# A nanobody at the helical face of RelE

An aspartate on a helix of the addiction module toxin RelE, from Pseudomonadota, is the most distinctive residue of this site. The starting nanobody surrounds it with lysines, which answer its charge, and phenylalanines, which lie against it. Everything said here about structures and binding comes from computed predictions, with nothing measured.

Target sequence: MADDRLNADADENVSRAFKTAVFARSARKARIRDSELCEALREVMAGQADDLGGGVFKKRLNKNMHRSMILAKGGRYWIYEYLFAKKDRDNIDDDELRDFKLLAKGYASLAKEQIDKLVSDKDLLEICDGDKA

Starting nanobody: QVQLQESGGGLVQPGGSLRLSCAASGSISSIKFVGWYRQTPGNQRELVATILFFDNIDYADSLKGRFTISRENAENTVYLQMNSLKPEDTAIYYCKYFLQDTGPRPKKYWGQGTQVTVSS

Structure prediction before any mutation:
Amino acid sequence: MADDRLNADADENVSRAFKTAVFARSARKARIRDSELCEALREVMAGQADDLGGGVFKKRLNKNMHRSMILAKGGRYWIYEYLFAKKDRDNIDDDELRDFKLLAKGYASLAKEQIDKLVSDKDLLEICDGDKA
Amino acid sequence: QVQLQESGGGLVQPGGSLRLSCAASGSISSIKFVGWYRQTPGNQRELVATILFFDNIDYADSLKGRFTISRENAENTVYLQMNSLKPEDTAIYYCKYFLQDTGPRPKKYWGQGTQVTVSS
Repeated sequence: MADDRLNADADENVSRAFKTAVFARSARKARIRDSELCEALREVMAGQADDLGGGVFKKRLNKNMHRSMILAKGGRYWIYEYLFAKKDRDNIDDDELRDFKLLAKGYASLAKEQIDKLVSDKDLLEICDGDKA
Repeated sequence: QVQLQESGGGLVQPGGSLRLSCAASGSISSIKFVGWYRQTPGNQRELVATILFFDNIDYADSLKGRFTISRENAENTVYLQMNSLKPEDTAIYYCKYFLQDTGPRPKKYWGQGTQVTVSS
């Protein structure tokens, strides 16, 4: 059984990972499972991604190079925001990048109770937290 | 299905004040952020102020203290109070709503823009 936990260490500043409801629907259509997202995120955290600044990252899937994913990092929170296929576009535009940077800044300001409310409201789905399902 | 109607722009002397309004109508459910942007000819739109998750407010650094964003939930209206206006504040001002909707994509809505002109 693969371990898809994001962090090995017990620490009060442990990183948490999420996908937006929009991303989740896109990933399901593309048949990208959470285990793949967790592996990709570990690679992003190790520097294997395009750093677009302001907490925004672009990651290509190793086994699916026709797709790219946009992540927003706000503090210890990592959010998969957007999935696109290379056949549809090569990259996001500057306006979209500014939107994602703003979201990253917004996420960085959230207390635990606030991000937990986004999960409770189904605006975010938490992933990579072990086998809590 | 969200319509944004901006108002409050115009001509003002340096040092003056204006209050912009952005009234939103339609199906407004979950807001990721709402904000004001401005654009001068030949340049990209730049962020002026935004209200983020849980009413966290972010301002462009150079405008902090002179401009104030606020909102009136009962009327779905966002305001930008602009004080101590300078000629460099001359621009088209746009409001933007970024919503989480029930479809597969988040929806972004822009107003049509309102001109602010600050001249001596």

Numbering runs sequentially along each chain and follows no antibody scheme. The aspartate is target Asp99, held by binder Lys96 and Lys108 and flanked by binder Phe33 and Phe98. Further along the helix, binder Phe53 and Phe54 of CDR2 cover a largely nonpolar patch that includes target Gly106, Tyr107, Leu110 and Leu118. Binder Lys32 pairs with target Glu81, and binder Asp58 with target Lys105. Each mutant is made from and compared with the incumbent, the best design so far.

## The aromatic residues of CDR1 and CDR2, and the CDR3 tip

Together, F33Y, F53Y and D58S make predicted binding much weaker. Binder Tyr33 gains a hydrogen bond to target Asp99, but neither new tyrosine keeps the old contact with target Leu103. Binder Tyr53 also leaves target Gly106 and Leu110 for Leu118, and the serine cannot maintain the salt bridge to target Lys105. Lost packing and lost charge pairing may both contribute, and the starting design remains the incumbent.

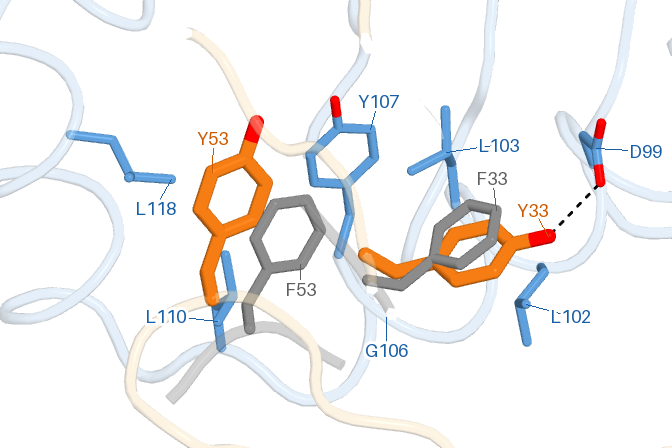
F53Y and F33Y near target Asp99, Leu103 and Tyr107, with old side chains gray, new ones orange and target residues blue. Each close-up shows one of several predicted models, with close polar atoms joined by dashes; the discussion ignores those that don't recur across predictions.

In silico, P104F should leave affinity for the target about the same. The binder's proline only grazes target Arg25, whereas phenylalanine rests against it, and binder Asp101 adds a backbone hydrogen bond to that arginine. CDR2 meanwhile loses contact with target Gly106 and Leu103, which may cancel the gain. The replacement is not kept.

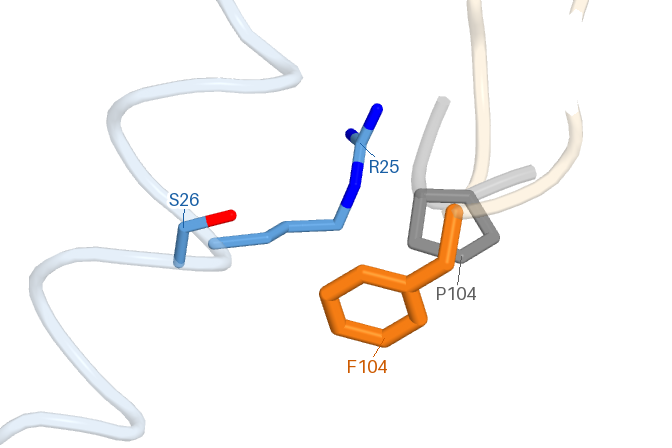
P104F beside target Arg25 and Ser26.

Carrying F53V, F54L and P104V, the nanobody is predicted to bind worse than the incumbent. The smaller CDR2 side chains stay on their patch but no longer reach target Leu103 and Lys117. Binder Val104 finds target Asp88 and a backbone hydrogen bond with target Tyr82, while binder Lys32 loses its salt bridge. The new contacts at the tip apparently fail to repay these losses.

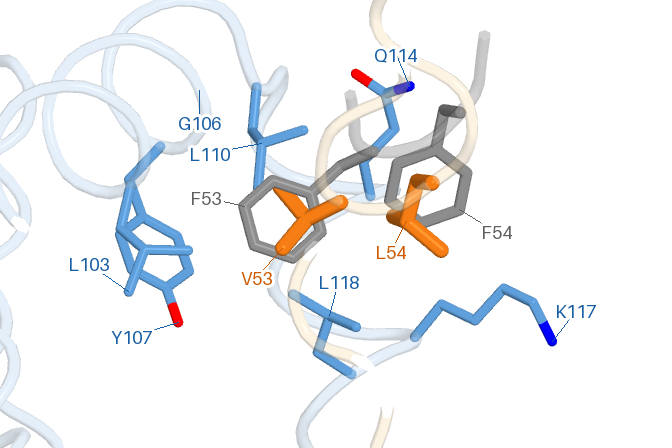
F53V and F54L among target Leu103, Tyr107, Leu110, Lys117 and Leu118.

The combination F33Y, F54M and D101S makes modelled binding weaker. Binder Tyr33 keeps the old ring's contacts and adds a hydrogen bond to target Asp99, and binder residue 101 stays marginal. Methionine, however, holds only target Lys117, giving up Leu110, Gln114 and Leu118, and the nanobody shifts. A flexible chain may cover this patch less well than a flat ring, though its effect is not isolated.

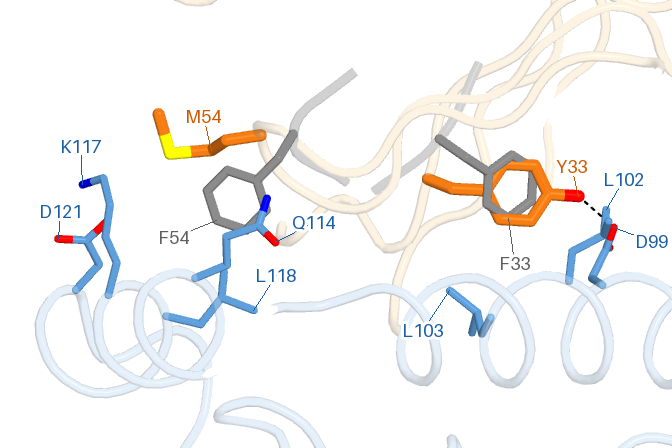
F33Y and F54M with target Asp99, Leu103, Lys117 and Leu118.

In silico, L52N, F54W and G103F should lower affinity sharply. Binder Asn52 loses the leucine's packing against target Leu102 and Gly106, and binder Trp54 keeps target Leu110 and Leu118 but not Gln114 or Lys117. Replacing binder Gly103 removes a backbone hydrogen bond to target Arg25. The pose moves and the salt bridge to target Glu81 breaks, suggesting that the added bulk is hard to accommodate.

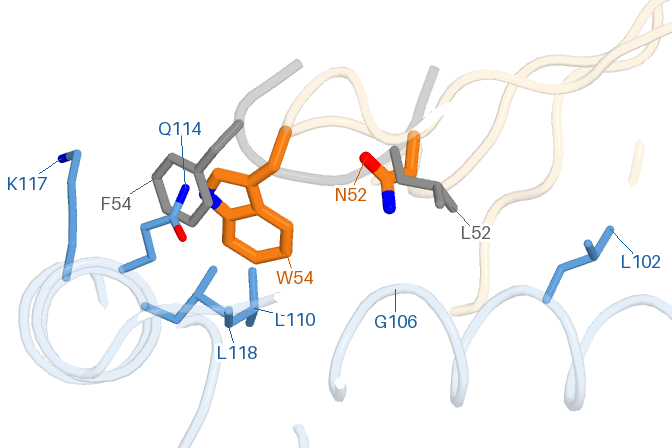
F54W and L52N near target Leu102, Gly106, Leu110 and Leu118.

With T50Q, L52T and F54L, the nanobody is expected to bind far worse than the incumbent. Binder residue 50 still meets target Leu102, but the new threonine only brushes target Gly106, and the new leucine falls short of target Lys117. In the shifted pose, binder Arg105 pairs with target Glu96, while binder Lys32 leaves target Glu81 and binder Phe53 leaves target Leu103 and Gly106. The cost seems to be spread across the interface.

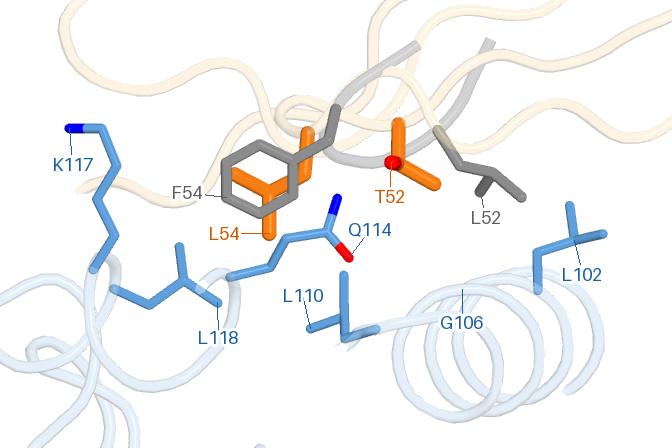
F54L and L52T facing target Leu102, Gly106, Leu110 and Lys117.

## Around target Asp99 and Leu103

Introducing F33Y, T50D and F98E makes computed binding much weaker. The mutant cannot be placed reliably on the target, so there are no new contacts to interpret. In the incumbent, these binder positions lie against target Asp99, Leu102 and Leu103. Carboxylates there would plausibly be repelled by the aspartate and be costly to bury beside leucine.

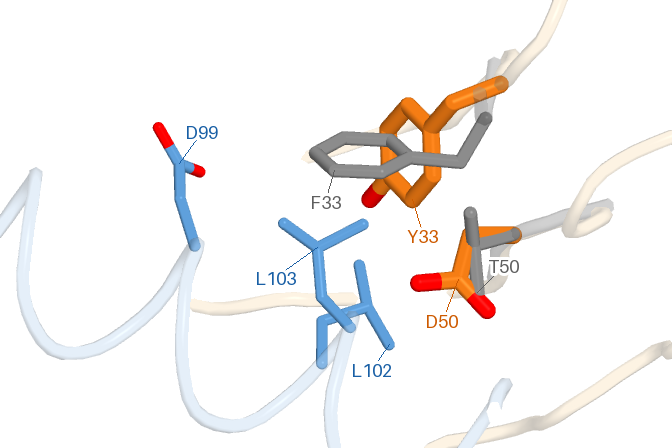
F33Y and T50D, laid onto the incumbent's pose, beside target Asp99, Leu102 and Leu103.

In silico, S30Y, F33N and P104I should greatly reduce affinity. Binder Phe33 spans target Asp99, Leu102 and Leu103, a surface that asparagine scarcely reaches. Binder Lys108 also turns from target Asp99 to Asp93 and Asp95. The new tyrosine only skims target Val22, and the isoleucine makes a backbone hydrogen bond with target Tyr82. A loosened hold on the helix is the likeliest explanation.

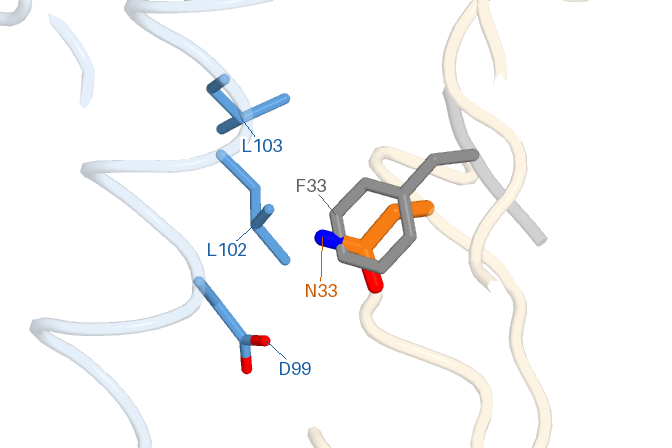
F33N opposite target Asp99, Leu102 and Leu103.

Carrying F53W, P104W and K108Y, the nanobody binds worse than the incumbent in the prediction. Binder Trp53 retains the old contacts and adds target Leu118, and binder Trp104 spreads over target Arg25, Ser26 and Lys29. Binder Tyr108 lies against target Glu96, but the lysine's salt bridge to target Asp99 is gone. Broader aromatic coverage may be a poor exchange for that polar link.

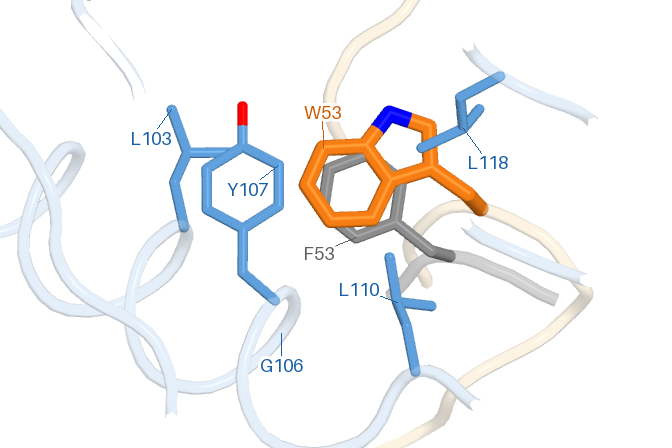
F53W against target Leu103, Gly106, Tyr107, Leu110 and Leu118.

## The flank at target Val22, Glu81 and Asp123

Together, N56M, Q100R and K108Y make predicted binding weaker. Binder Arg100 forms a salt bridge with target Asp123, which the glutamine hardly reaches. Binder Met56 trades a hydrogen bond to target Ser109 for packing against target Gly106 and Leu110. Binder Tyr108 again gives up target Asp99, although binder Tyr37 now hydrogen-bonds to it. Binder Phe33, Thr50 and Leu52 all withdraw from target Leu102, and the losses appear to outweigh the new charge pair.

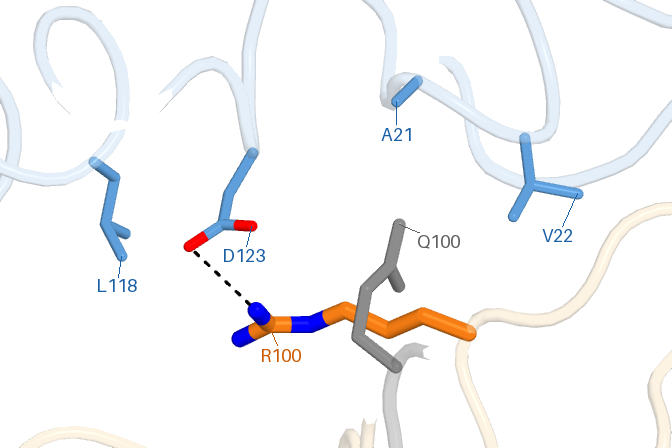
Q100R near target Val22, Leu118 and Asp123.

In silico, F33R, T50I and Q100L should lower affinity by a wide margin. Binder Arg33 takes over target Glu81 from binder Lys32 and abandons the ring's contacts with target Asp99 and Leu102. The isoleucine keeps target Leu102, and the leucine reaches target Phe100 in a shifted pose. The arginine seems merely to swap one salt bridge for another while sacrificing packing.

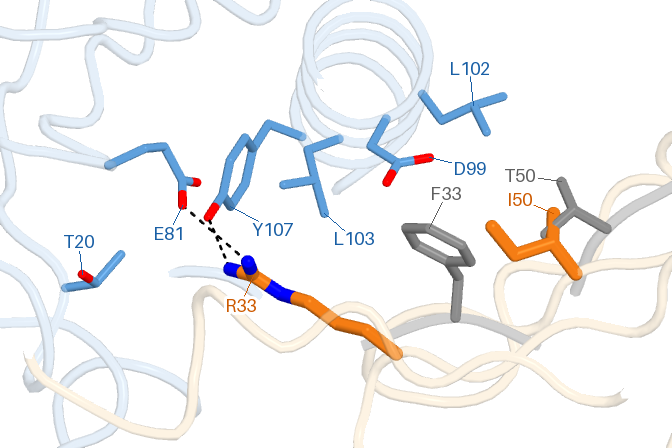
F33R and T50I with target Glu81, Asp99, Leu102 and Leu103.

Carrying Q100Y, the nanobody is predicted to bind better than the incumbent. Where glutamine only grazes target Val22 and Asp123, binder Tyr100 lies against Asp123 and hydrogen-bonds to target Tyr107. Binder Ser30 also gains a hydrogen bond to target Asp123, although some packing on target Leu102, Leu103 and Gly106 is lost. The gain belongs to this single replacement, probably because a ring tipped with a hydroxyl suits a partly polar surface. This mutant becomes the incumbent.

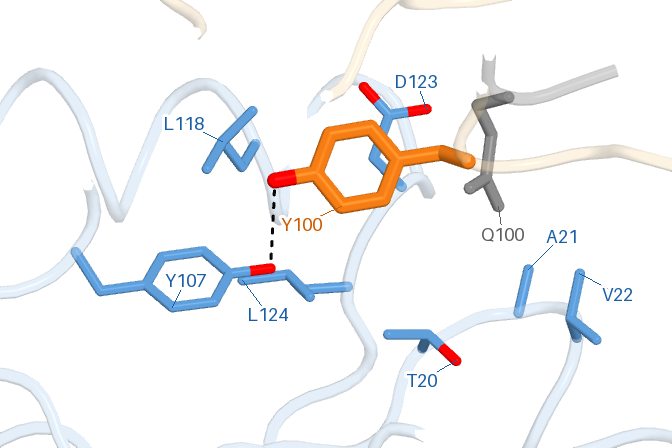
Q100Y among target Val22, Tyr107 and Asp123.

## CDR2 and the CDR3 loop along the target helices

The combination L52F, P104G and K108S makes modelled binding stronger. Binder Phe52 keeps target Leu102 and adds Gly106, while binder Gly104 makes only glancing contact. Binder Ser108 replaces the salt bridge to target Asp99 with a hydrogen bond, so that link survives without a positive charge. The pose shifts, bringing binder Leu47 to target Leu102 and binder Asn56 to target Gln114, and binder Tyr100 exchanges its bond to target Tyr107 for packing against target Val22. No single replacement can be credited, and all three are carried forward.

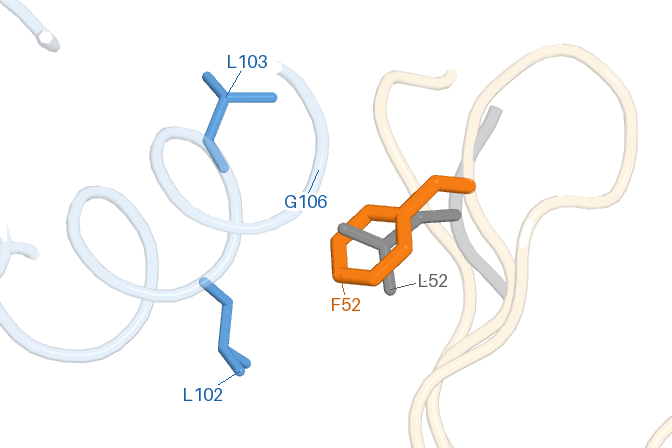
L52F over target Leu102, Leu103 and Gly106.

In silico, G104Y should not appreciably alter affinity. The tyrosine settles against target Val22 and Arg25, while binder Arg105 loses its packing with target Arg89. As with phenylalanine earlier, a ring at binder position 104 adds contact without a clear predicted benefit, perhaps because it sits at the rim of the interface. The incumbent keeps its glycine.

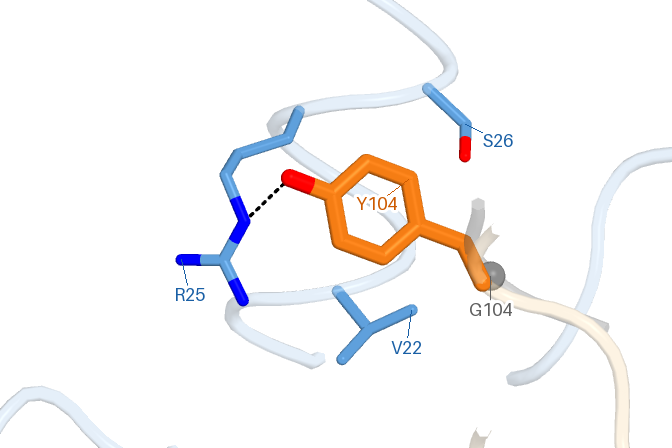
G104Y beside target Val22, Arg25 and Ser26.

With F54D, R105Q and P106H, the nanobody is expected to bind far worse than the incumbent. The CDR3 changes look benign: glutamine removes a positive charge near target Arg89, and histidine keeps the proline's contacts while hydrogen-bonding to target Glu96. Binder Asp54, however, retains only target Leu110, losing Gln114, Lys117 and Leu118. A short, charged side chain on this leucine patch is the most plausible cause.

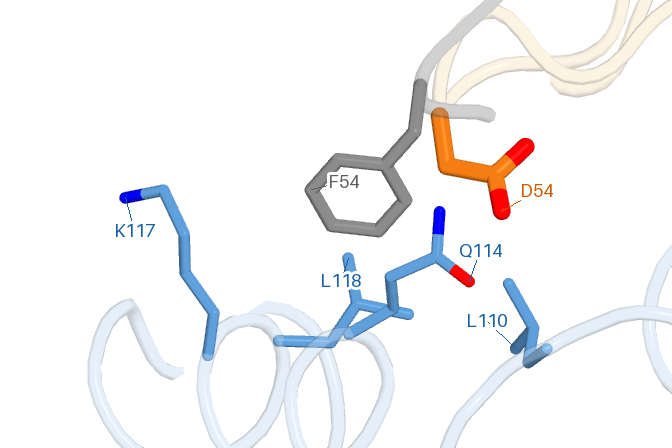
F54D facing target Leu110, Gln114, Lys117 and Leu118.

Introducing F52Q, T102S and S108I makes computed binding weaker. Binder Gln52 exchanges ring packing for a hydrogen bond to the backbone of target Leu102, and binder residue 102 remains peripheral. Binder Ile108 lies against target Asp95 and Glu96, with no side-chain donor to offer target Asp99. A hydrocarbon in this acidic stretch is a likely liability, though binder Leu47 and Asn56 also lose their recently gained contacts.

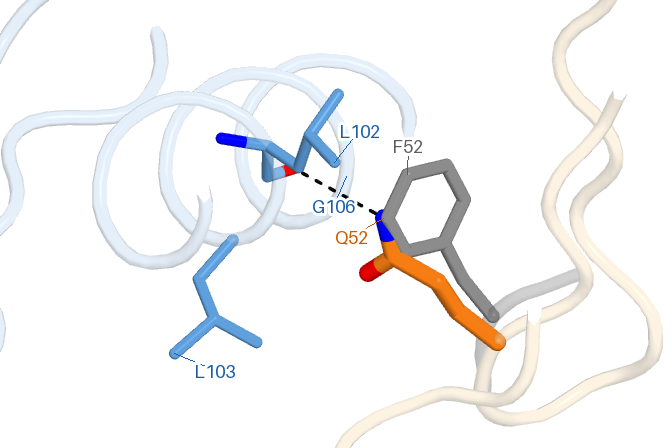
F52Q next to target Leu102, Leu103 and Gly106.

In silico, S29T, S30N and F52S should raise affinity for the target. Binder Asn30 reaches target Val22, where the serine has no steady contact, and binder residue 29 stays clear of the target. Binder Ser52 gives up target Leu102 and Gly106 altogether. Its neighbors move in: binder Phe54 leaves target Gln114 and Lys117 for Gly106 and Tyr107, and binder Asn56 also meets target Gly106. The serine may leave them room to approach the helix, but its effect cannot be separated from the CDR1 changes. All three replacements enter the incumbent.

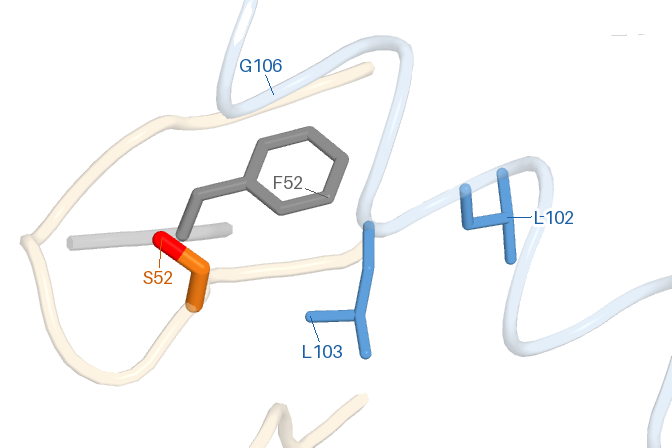
F52S near target Leu102, Leu103 and Gly106.

Carrying F54S, R105W and P106T, the nanobody is predicted to bind far worse than the incumbent. Serine only skims the patch where binder Phe54 covers target Gly106, Tyr107, Leu110 and Leu118. Binder Trp105 removes the like charge near target Arg89 and meets target Tyr82 and Asp88. Binder Thr106 hydrogen-bonds to target Glu96 but loses target Phe100, and binder Ser108 releases target Asp99. Both the uncovered patch and the disturbed CDR3 probably contribute.

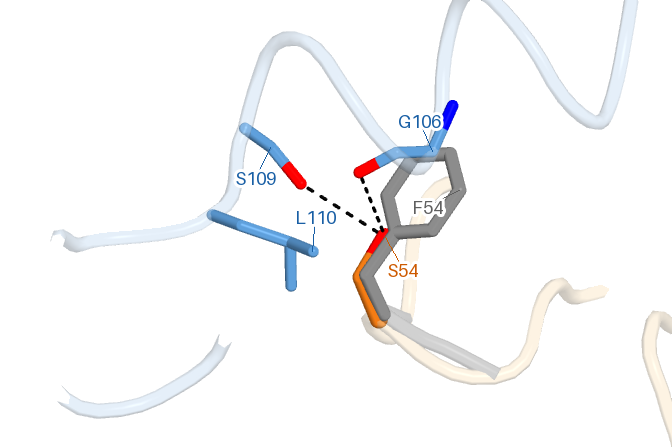
F54S, with the old binder laid onto the new pose, beside target Gly106, Ser109 and Leu110.

## The whole interface

The best design overall carries S29T, S30N, L52S, Q100Y, P104G and K108S. It is predicted to bind far better than the starting nanobody, and its interface is modelled with confidence.

Final nanobody: QVQLQESGGGLVQPGGSLRLSCAASGSITNIKFVGWYRQTPGNQRELVATISFFDNIDYADSLKGRFTISRENAENTVYLQMNSLKPEDTAIYYCKYFLYDTGGRPKSYWGQGTQVTVSS

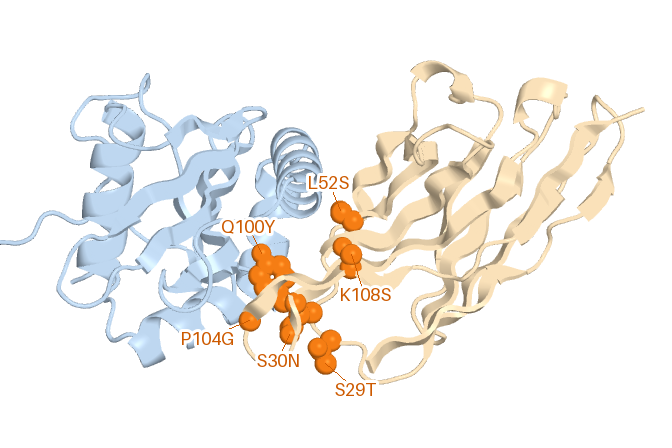
The final complex, with the target pale blue, the binder pale orange and side chains that differ from the start as orange spheres.

The predictions favor phenylalanines along the target helix: binder Phe33 over target Asp99, Leu102 and Leu103, binder Phe98 against target Asp99 and Phe100, and binder Phe53 and Phe54 around target Tyr107. Every mutant that replaces one of them fares worse, even with another aromatic residue, although each also carries other changes.

Around these rings, the predictions favor matched polar partners. Binder Lys32 pairs with target Glu81, binder Asp58 with target Lys105, and binder Asn56 with target Ser109. Target Asp99 is best served by binder Lys96 together with a donor, serine or lysine, at binder position 108. Tyrosine at binder position 100 is the only gain shown in isolation, and it ends up against target Val22 and hydrogen-bonded to target Glu81. Binder Pro106 supplies compact packing against target Tyr82, Glu96 and Phe100.

Binder position 52 need not touch the target, and a ring at binder position 104 brings no clear predicted gain. The predictions argue against small or charged residues at binder positions 33 and 54, acids facing target Asp99 and Leu102, and tyrosine or isoleucine at binder position 108. They generally favor preserving the hold on the helix over adding contacts at the rim.